The target is a helicase-associated domain-containing protein from Streptomyces, possibly a single domain of it.

Target sequence: MKGSGPFLRGLAALQQYAQREGHVRVPRQWTEHLPTASTGAAGAAEGGGDVSAVRLGVWLSNTRQRRENLTGEQRQALAALGVDWAA

Starting nanobody, numbered sequentially along its chain: QVQLVESGGGLVQPGGSLRLSCAASGFVFFVADMYWVRQAPGKGPEWLSHMQGVTGYTKYTDSVKGRFTISRDNAKNTLYLQMNSLKPDDTAVYYCVAQIIARGLRYYWGQGTQVTVSS

In silico complex, binder last:
């Protein structure tokens, strides 16, 4: 998927939230914690353990505000996770 | 109409290799959690491997770790299981399984493909 690490990181956090909660109504101030990336040899987060924090509520709000900049693939991914405005 | 169609099973000698494929349709493939599950006669299902959707993180049960590799080709909507160093105990029906969030978090199963490792 083009458009990079930040989008895919937000999308991964959203997937994790949706799997746990059964919906994607993320509170604006919600922070979601991701497990370690599989590429430890690539020098992902070294300090403080392997959990990454994503400000998911803000990320989703910003993504909605900028939705005209999303690729078709990015929109399809969001819709597949249950994001109504991406459909 | 979620569809998962496994292929690549067959008869193989101990120590041999097979690559299983699972053609997926009816859902957005790369965001789905995908699994390989096998069931030998008279035994319960064994969940062998998991590939997490967006991240692609993989996990394996101890019985296949180091011998089996799950992978995918998102452009072809296809999941793979590379099986090396096969043993008679690997004889089973192998299933591709998907969990799709937008479909109520239920598991969807393929028809299965038979793998027979003859000693």
């Amino acid at each position: 998927m083009k458009g990079s690490g930040p989008f895919l990181r937000g999308l991964a956090a959203l997937q994790q939230y949706a799997q746990r909660e059964g919906h994607v109504r993320v509170p604006r101030q919600w922070t979601e914690h991701l497990p370690t990336a599989s590429t430890g040899a690539a020098g992902a987060a070294e300090g403080g353990g392997d959990v990454s924090a994503v400000r998911l509520g803000v990320w989703l709000s910003n993504t909605r505000q900028r939705r005209e900049n999303l690729t078709g693939e990015q929109r399809q991914a969001l819709a597949a996770l249950g994001v109504d405005w991406a459909a | 109409q979620v569809q998962l169609v496994e292929s690549g099973g067959g008869l193989v000698q101990p120590g041999g290799s097979l690559r299983l494929s699972c053609a997926a349709s009816g859902f957005v493939f790369f965001v789905a959690d995908m699994y390989w599950v096998r069931q030998a006669p008279g035994k319960g299902p064994e969940w062998l491997s998991h590939m997490q959707g967006v991240t692609g993180y993989t996990k394996y049960t101890d019985s296949v770790k180091g011998r089996f590799t799950i992978s995918r080709d998102n452009a072809k909507n296809t999941l793979y299981l590379q099986m090396n160093s096969l043993k008679p105990d690997d004889t089973a029906v192998y299933y591709c399984v998907a969990q799709i969030i937008a479909r109520g978090l239920r598991y969807y199963w393929g028809q299965g493909t038979q793998v027979t490792v003859s000693s």

Every structure here is a computed model of target and binder together, and every binding outcome is a prediction drawn from such models, not a measurement.

What does G53V+Y57K, in the binder's CDR2, do to the starting design?

Prediction: Computed binding goes down. Originally G53 grazes the target's Q15, and Y57 rests against the target's loop residues A37 and S38. The variant has no reliable pose, so its contacts cannot be read. Added bulk at 53 or the loss of the ring at 57 could be responsible. The starting design remains the current lead.

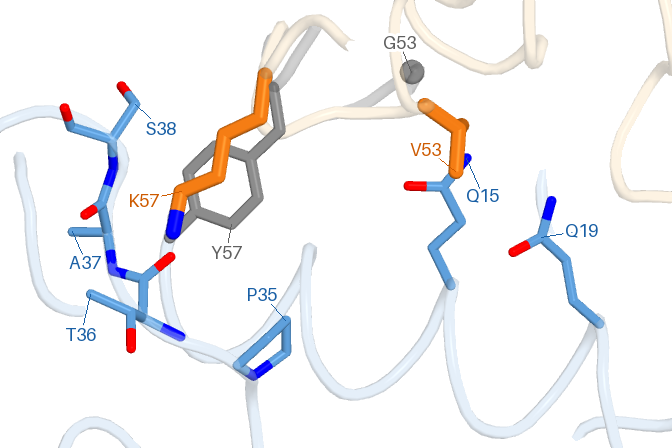
G53V+Y57K laid onto the starting design's pose near target Q15, Q19 and P35 to S38, with old side chains gray, new ones orange and target residues blue. Each close-up shows one of several predicted models, with close polar atoms joined by dashes; only those that persist from model to model count as bonds in the text.

What happens when I101V removes one carbon from a CDR3 side chain?

Prediction: The modelled interaction gets stronger. I101 lies against the target's Q15, A18, Q19 and L81, whereas valine keeps only A18 and Q19. The binder's F30 also loses the target's A77. Fewer contacts do not explain a gain, but I101V is carried forward into the current lead.

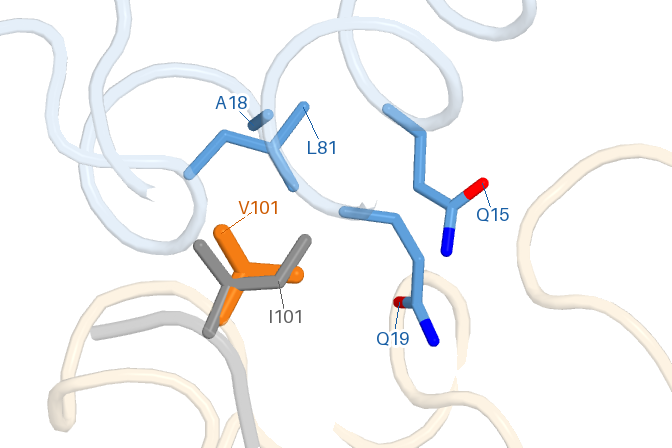
I101V with target Q15, A18, Q19 and L81.

How does G53H fare in CDR2?

Prediction: It is predicted to destabilize the complex severely. Glycine only brushes the target's Q15, and with histidine the model finds no dependable placement for the binder. There may be no room for a ring here, or the loop may need a backbone shape that glycine adopts most easily. The edit is dropped.

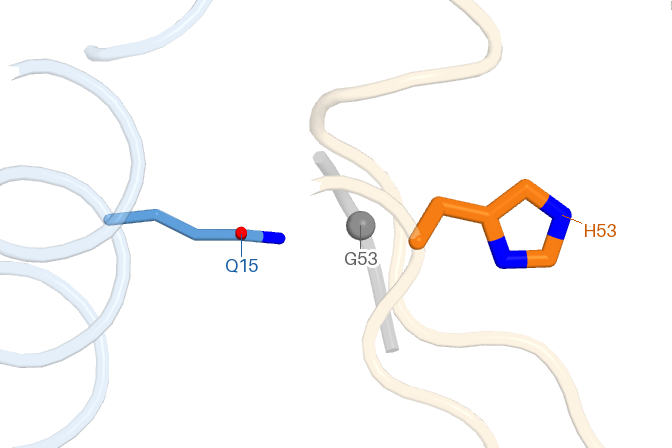
G53H with target Q15.

What about Y57R, on its own?

Prediction: This variant is inferior by the score, and the current lead stays. Here Y57 just skims the target's P35, T36 and A37. Arginine leans on P35 and hydrogen-bonds to its backbone. The binder's V31 and V54 gain backbone hydrogen bonds to the target's Q15, while the binder's Q99 loses its bond to the target's Q19. That loss may matter, but extra hydrogen bonds evidently do not guarantee a better prediction.

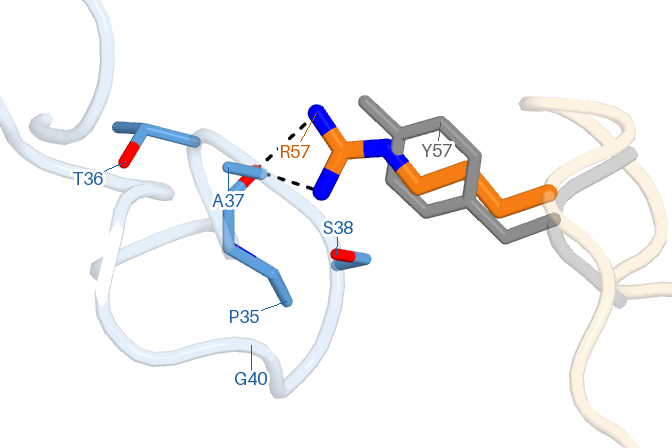
Y57R with target P35 to S38 and G40.

What comes of Q52R, also in CDR2?

Prediction: Computed binding goes up sharply. Q52 hardly reaches the target's Q15 and Q16, while the longer arginine hydrogen-bonds to Q16. The binder's V31 gains a backbone hydrogen bond to the target's Q15, and its D33 and V101 settle against the target's Q19 and L81, respectively. Arginine's reach and hydrogen-bond donors plausibly suit this glutamine-rich helix. Q52R joins I101V in the current lead.

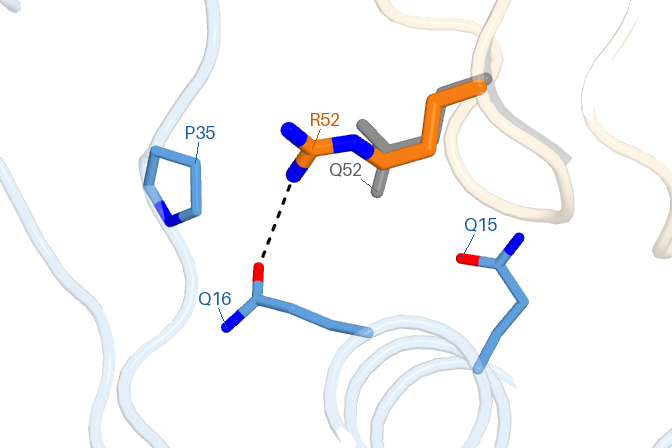
Q52R with target Q15, Q16 and P35.

Where does R52Y take the design?

Prediction: The modelled interaction gets much weaker. Arginine's hydrogen bond to the target's Q16 disappears, and tyrosine makes no lasting contact. The binder also loses F30's contact with target L8, V31's bond to target Q15 and Y57's bond to the backbone of target P35. A rigid ring apparently cannot stand in for a flexible, charged side chain, so R52 stays.

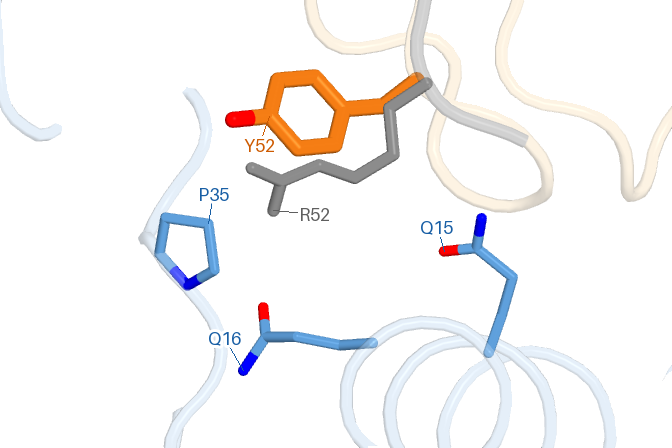
R52Y with target Q15, Q16 and P35.

What is the effect of F30Y, which adds a hydroxyl in CDR1?

Prediction: Computed binding falls steeply. F30 sits against the target's M1 and L8, while tyrosine sits against M1, L11 and A77. These neighbours are all nonpolar, so a likely cost is burying a hydroxyl without a hydrogen-bonding partner. F30 is kept.

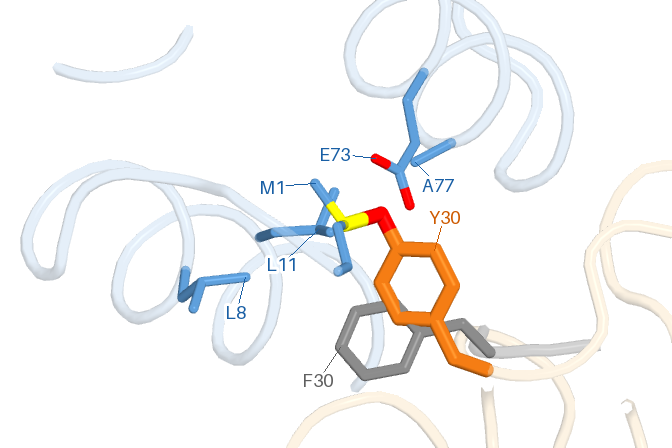
F30Y with target M1, L8, L11, E73 and A77.

And what of Y57F, which removes a hydroxyl in CDR2?

Prediction: The variant is about level with the current lead by the score, and is not adopted. Y57 now touches the target's P35 and hydrogen-bonds to its backbone, whereas phenylalanine lies against T36 and A37. The bond seems dispensable. Given the result with arginine, the ring may be the more useful feature.

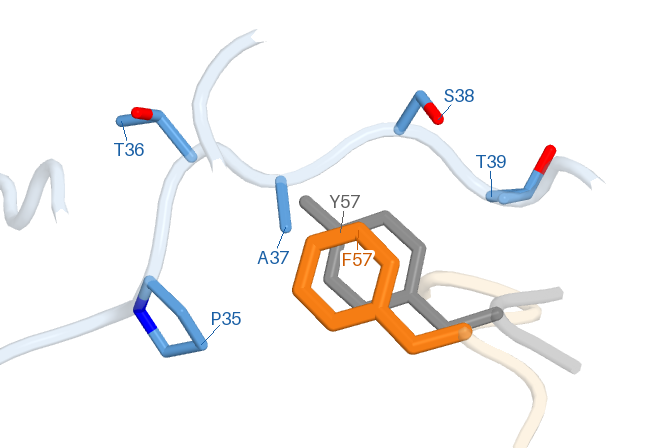
Y57F with target P35 to T39.

What does V101I do, returning the original CDR3 residue alongside R52?

Prediction: Computed binding is essentially unchanged. V101 now meets the target's A18, Q19 and L81, and isoleucine adds Q15. Valine's earlier advantage thus seems to depend on the rest of the binder, and either branched nonpolar residue serves here. The current lead keeps valine.

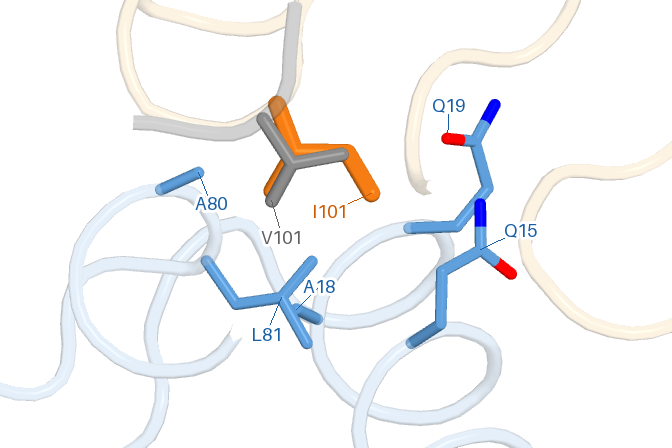
V101I with target Q15, A18, Q19, A80 and L81.

What follows from R52E, a charge reversal in CDR2?

Prediction: A large destabilization of the complex is expected. Arginine hydrogen-bonds to the target's Q16, but the glutamate variant has no trustworthy pose. Glutamate is shorter and, when charged, cannot donate a hydrogen bond, which may explain the drop. R52 remains.

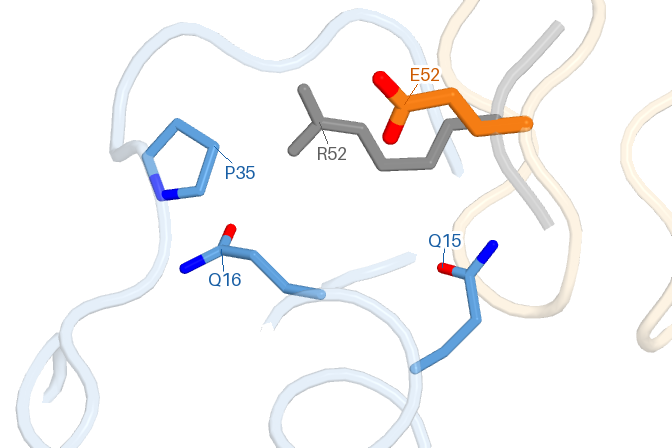
R52E with target Q15, Q16 and P35.

How does the complex respond to T55E, further along CDR2?

Prediction: The modelled interaction weakens, and the edit is set aside. T55 only grazes the target's A12. Glutamate presses against it, while the binder's Y57 loses its bond to the backbone of target P35. Since Y57F gives up that bond at no evident cost, the likelier problem is a charge placed beside a methyl group that cannot compensate it.

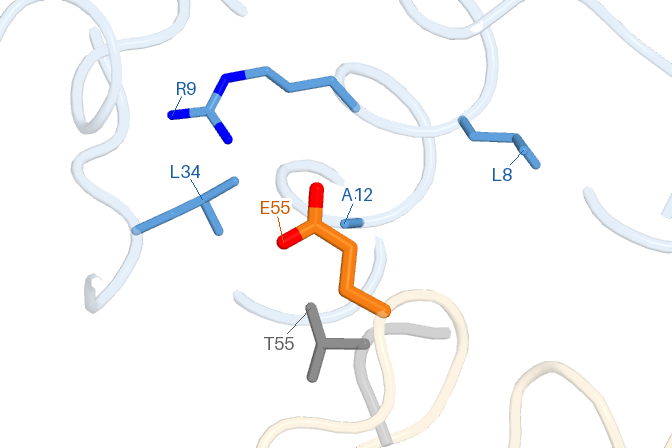
T55E with target L8, R9, A12 and L34.

What happens when V28T+V31N makes CDR1 more polar?

Prediction: The pair is far inferior by the score. In the current lead, V28 rests on the target's Q76 and A80. V31 covers the target's A77 and L81, and its backbone hydrogen-bonds to Q15. The variant cannot be placed with confidence. Polar groups probably suit this largely nonpolar helix face poorly, though neither edit can be blamed individually. Both valines stay.

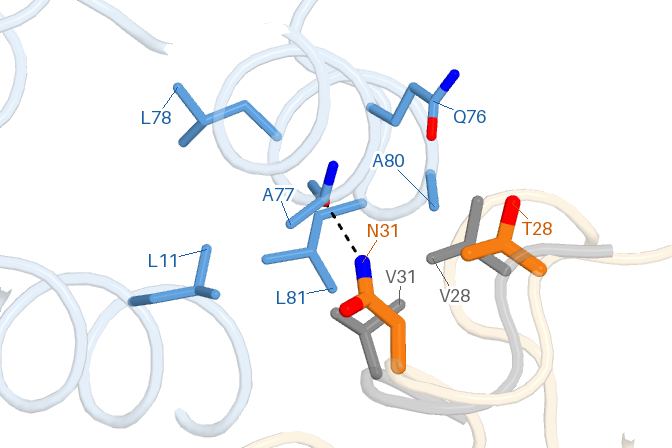
V28T+V31N with target L11, Q76, A77, L78, A80 and L81.

What results from A32Q+L105R, spanning CDR1 and CDR3?

Prediction: Together they are predicted to stabilize the complex. A32 has no consistent contact, and glutamine only skims the target's A80. L105 lies against the target's Q19. Arginine keeps that contact, adds G22 and hydrogen-bonds to the backbone of the target's Q19 and R20. Elsewhere, the binder's F30 trades target L8 for A77, V28 leaves target Q76, and Y57 loses its bond to target P35.

Backbone carbonyls at the end of a helix are natural partners for arginine, making R105 a plausible contributor, but neither edit is tested alone. Both enter the current lead.

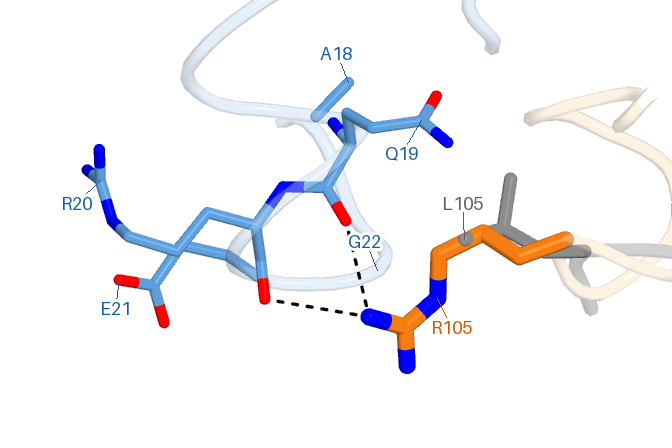
L105R with target A18, Q19, R20, E21 and G22.

What does Q99P do in CDR3?

Prediction: Computed binding drops. Q99 hydrogen-bonds to the target's Q19, and proline makes a bond to it through the backbone instead. The binder's V101 shifts from target L81 to G22, R105 no longer rests on target Q19, and V28 regains target Q76. Proline's constrained backbone may reshape CDR3 at its neighbours' expense. Q99 is retained.

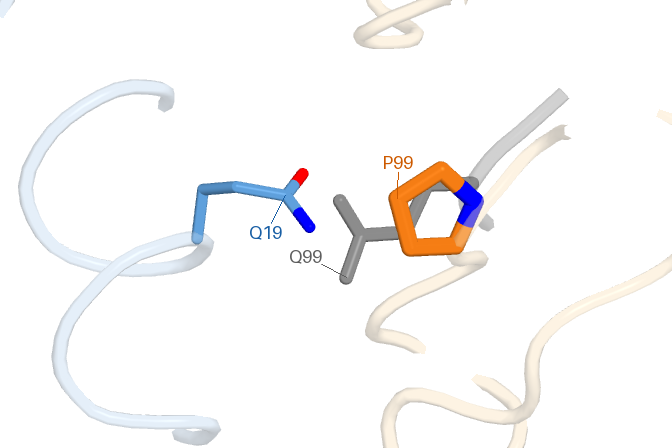
Q99P with target Q19.

How does Y57E+V101R compare, with new charges in CDR2 and CDR3?

Prediction: The modelled interaction becomes far weaker. In the current lead, Y57 lies along the target's S38 and T39, and V101 nestles among its A18, Q19 and L81. The variant yields no reliable pose. Losing the ring could hurt, as could forcing a long, charged side chain into valine's place, and the two effects cannot be separated. Neither edit is kept.

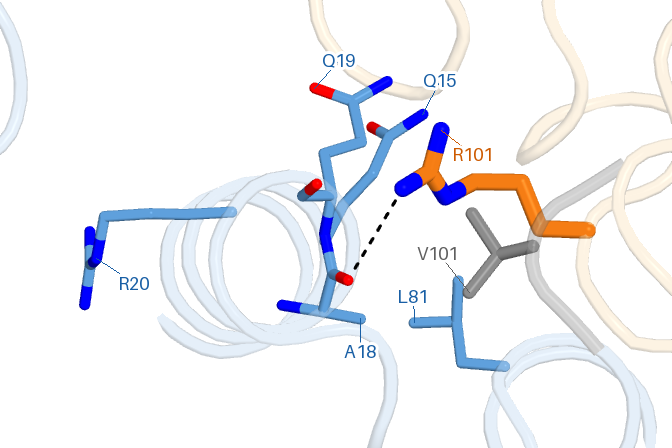
V101R with target Q15, A18, Q19, R20 and L81.

What about G53N, a small polar substitution in CDR2?

Prediction: Computed binding goes down a long way. Glycine brushes the target's Q15, while asparagine finds no steady partner. The binder's R52 gains hydrogen bonds to target Q15 and Q16, and V28 regains target Q76. However, V31 loses its backbone bond to target Q15, and V54 leaves target L11. Together with the histidine result, this suggests that a side chain at 53 disturbs how the loops sit. Glycine stays.

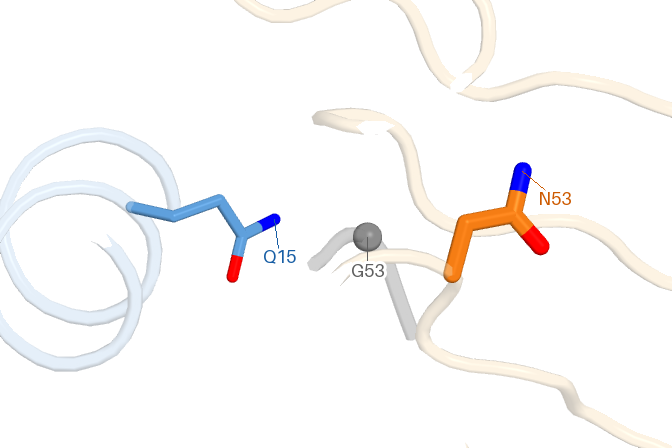
G53N with target Q15.

What does R52E do now that Q32 and R105 are present?

Prediction: It is again far inferior by the score, and R52 is kept. In this lead, arginine only lightly touches the target's Q15, Q16 and Q19. Glutamate holds no steady contact, while the binder's Y57 picks up target A37. Such small contact changes do not explain so large a drop, so arginine's value probably goes beyond one hydrogen bond, perhaps to charge or loop shape.

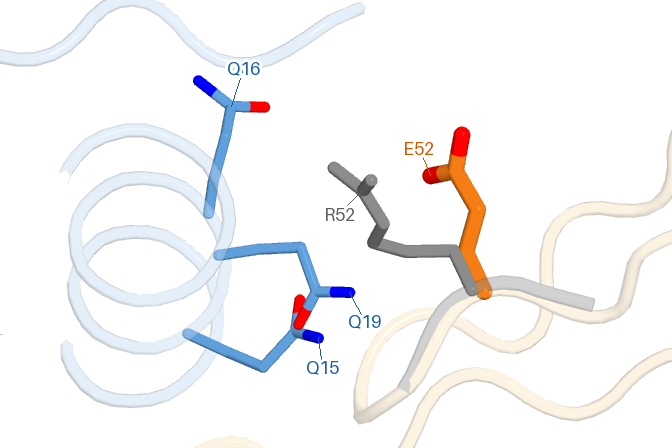
R52E with target Q15, Q16 and Q19.

The best design overall carries A32Q+Q52R+V101 in place of the original A32, Q52 and I101, together with L105R. Its computed binding is far stronger than the starting design's, and its interface is modelled with confidence.

Final sequence: QVQLVESGGGLVQPGGSLRLSCAASGFVFFVQDMYWVRQAPGKGPEWLSHMRGVTGYTKYTDSVKGRFTISRDNAKNTLYLQMNSLKPDDTAVYYCVAQIVARGRRYYWGQGTQVTVSS

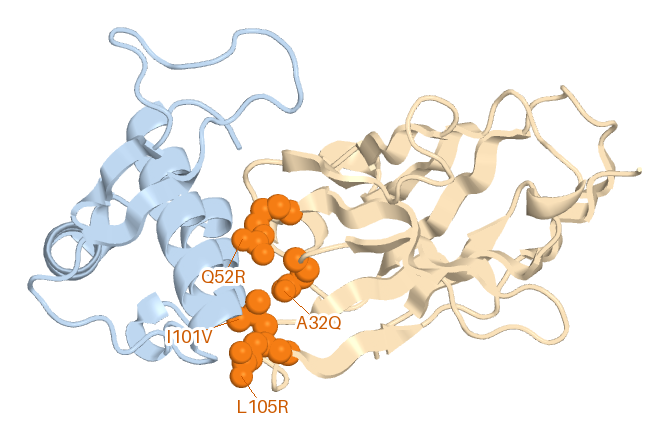
The whole final complex, with the target pale blue, the binder pale orange and side chains that differ from the start as orange spheres.

What does this target want from a binder? The predictions favor nonpolar cover for its two helical patches, one around L11, A12 and A18 and the other around A77, A80 and L81. The binder supplies this with F30, V28, V31, V54 and valine or isoleucine at 101, although the contributions of V28, V31 and V54 are not tested singly.

They also favor polar partners for the target's glutamines. The binder's D33 and the backbone of V31 bond to target Q15, and its Q99 bonds to target Q19. Arginine at binder position 52, near target Q16, gives the largest predicted gain. R105, introduced with Q32, reaches the backbone at the end of the same helix. In CDR2, the models prefer glycine at 53 and an aromatic ring at 57, beside the target's T36 to T39 loop.

The predictions disfavor larger residues at binder position 53, a hydroxyl on the ring at 30, tyrosine or glutamate at 52, glutamate at 55, arginine at 57 and proline at 99. They also disfavor the paired polar substitutions at 28 and 31 and the paired charges at 57 and 101.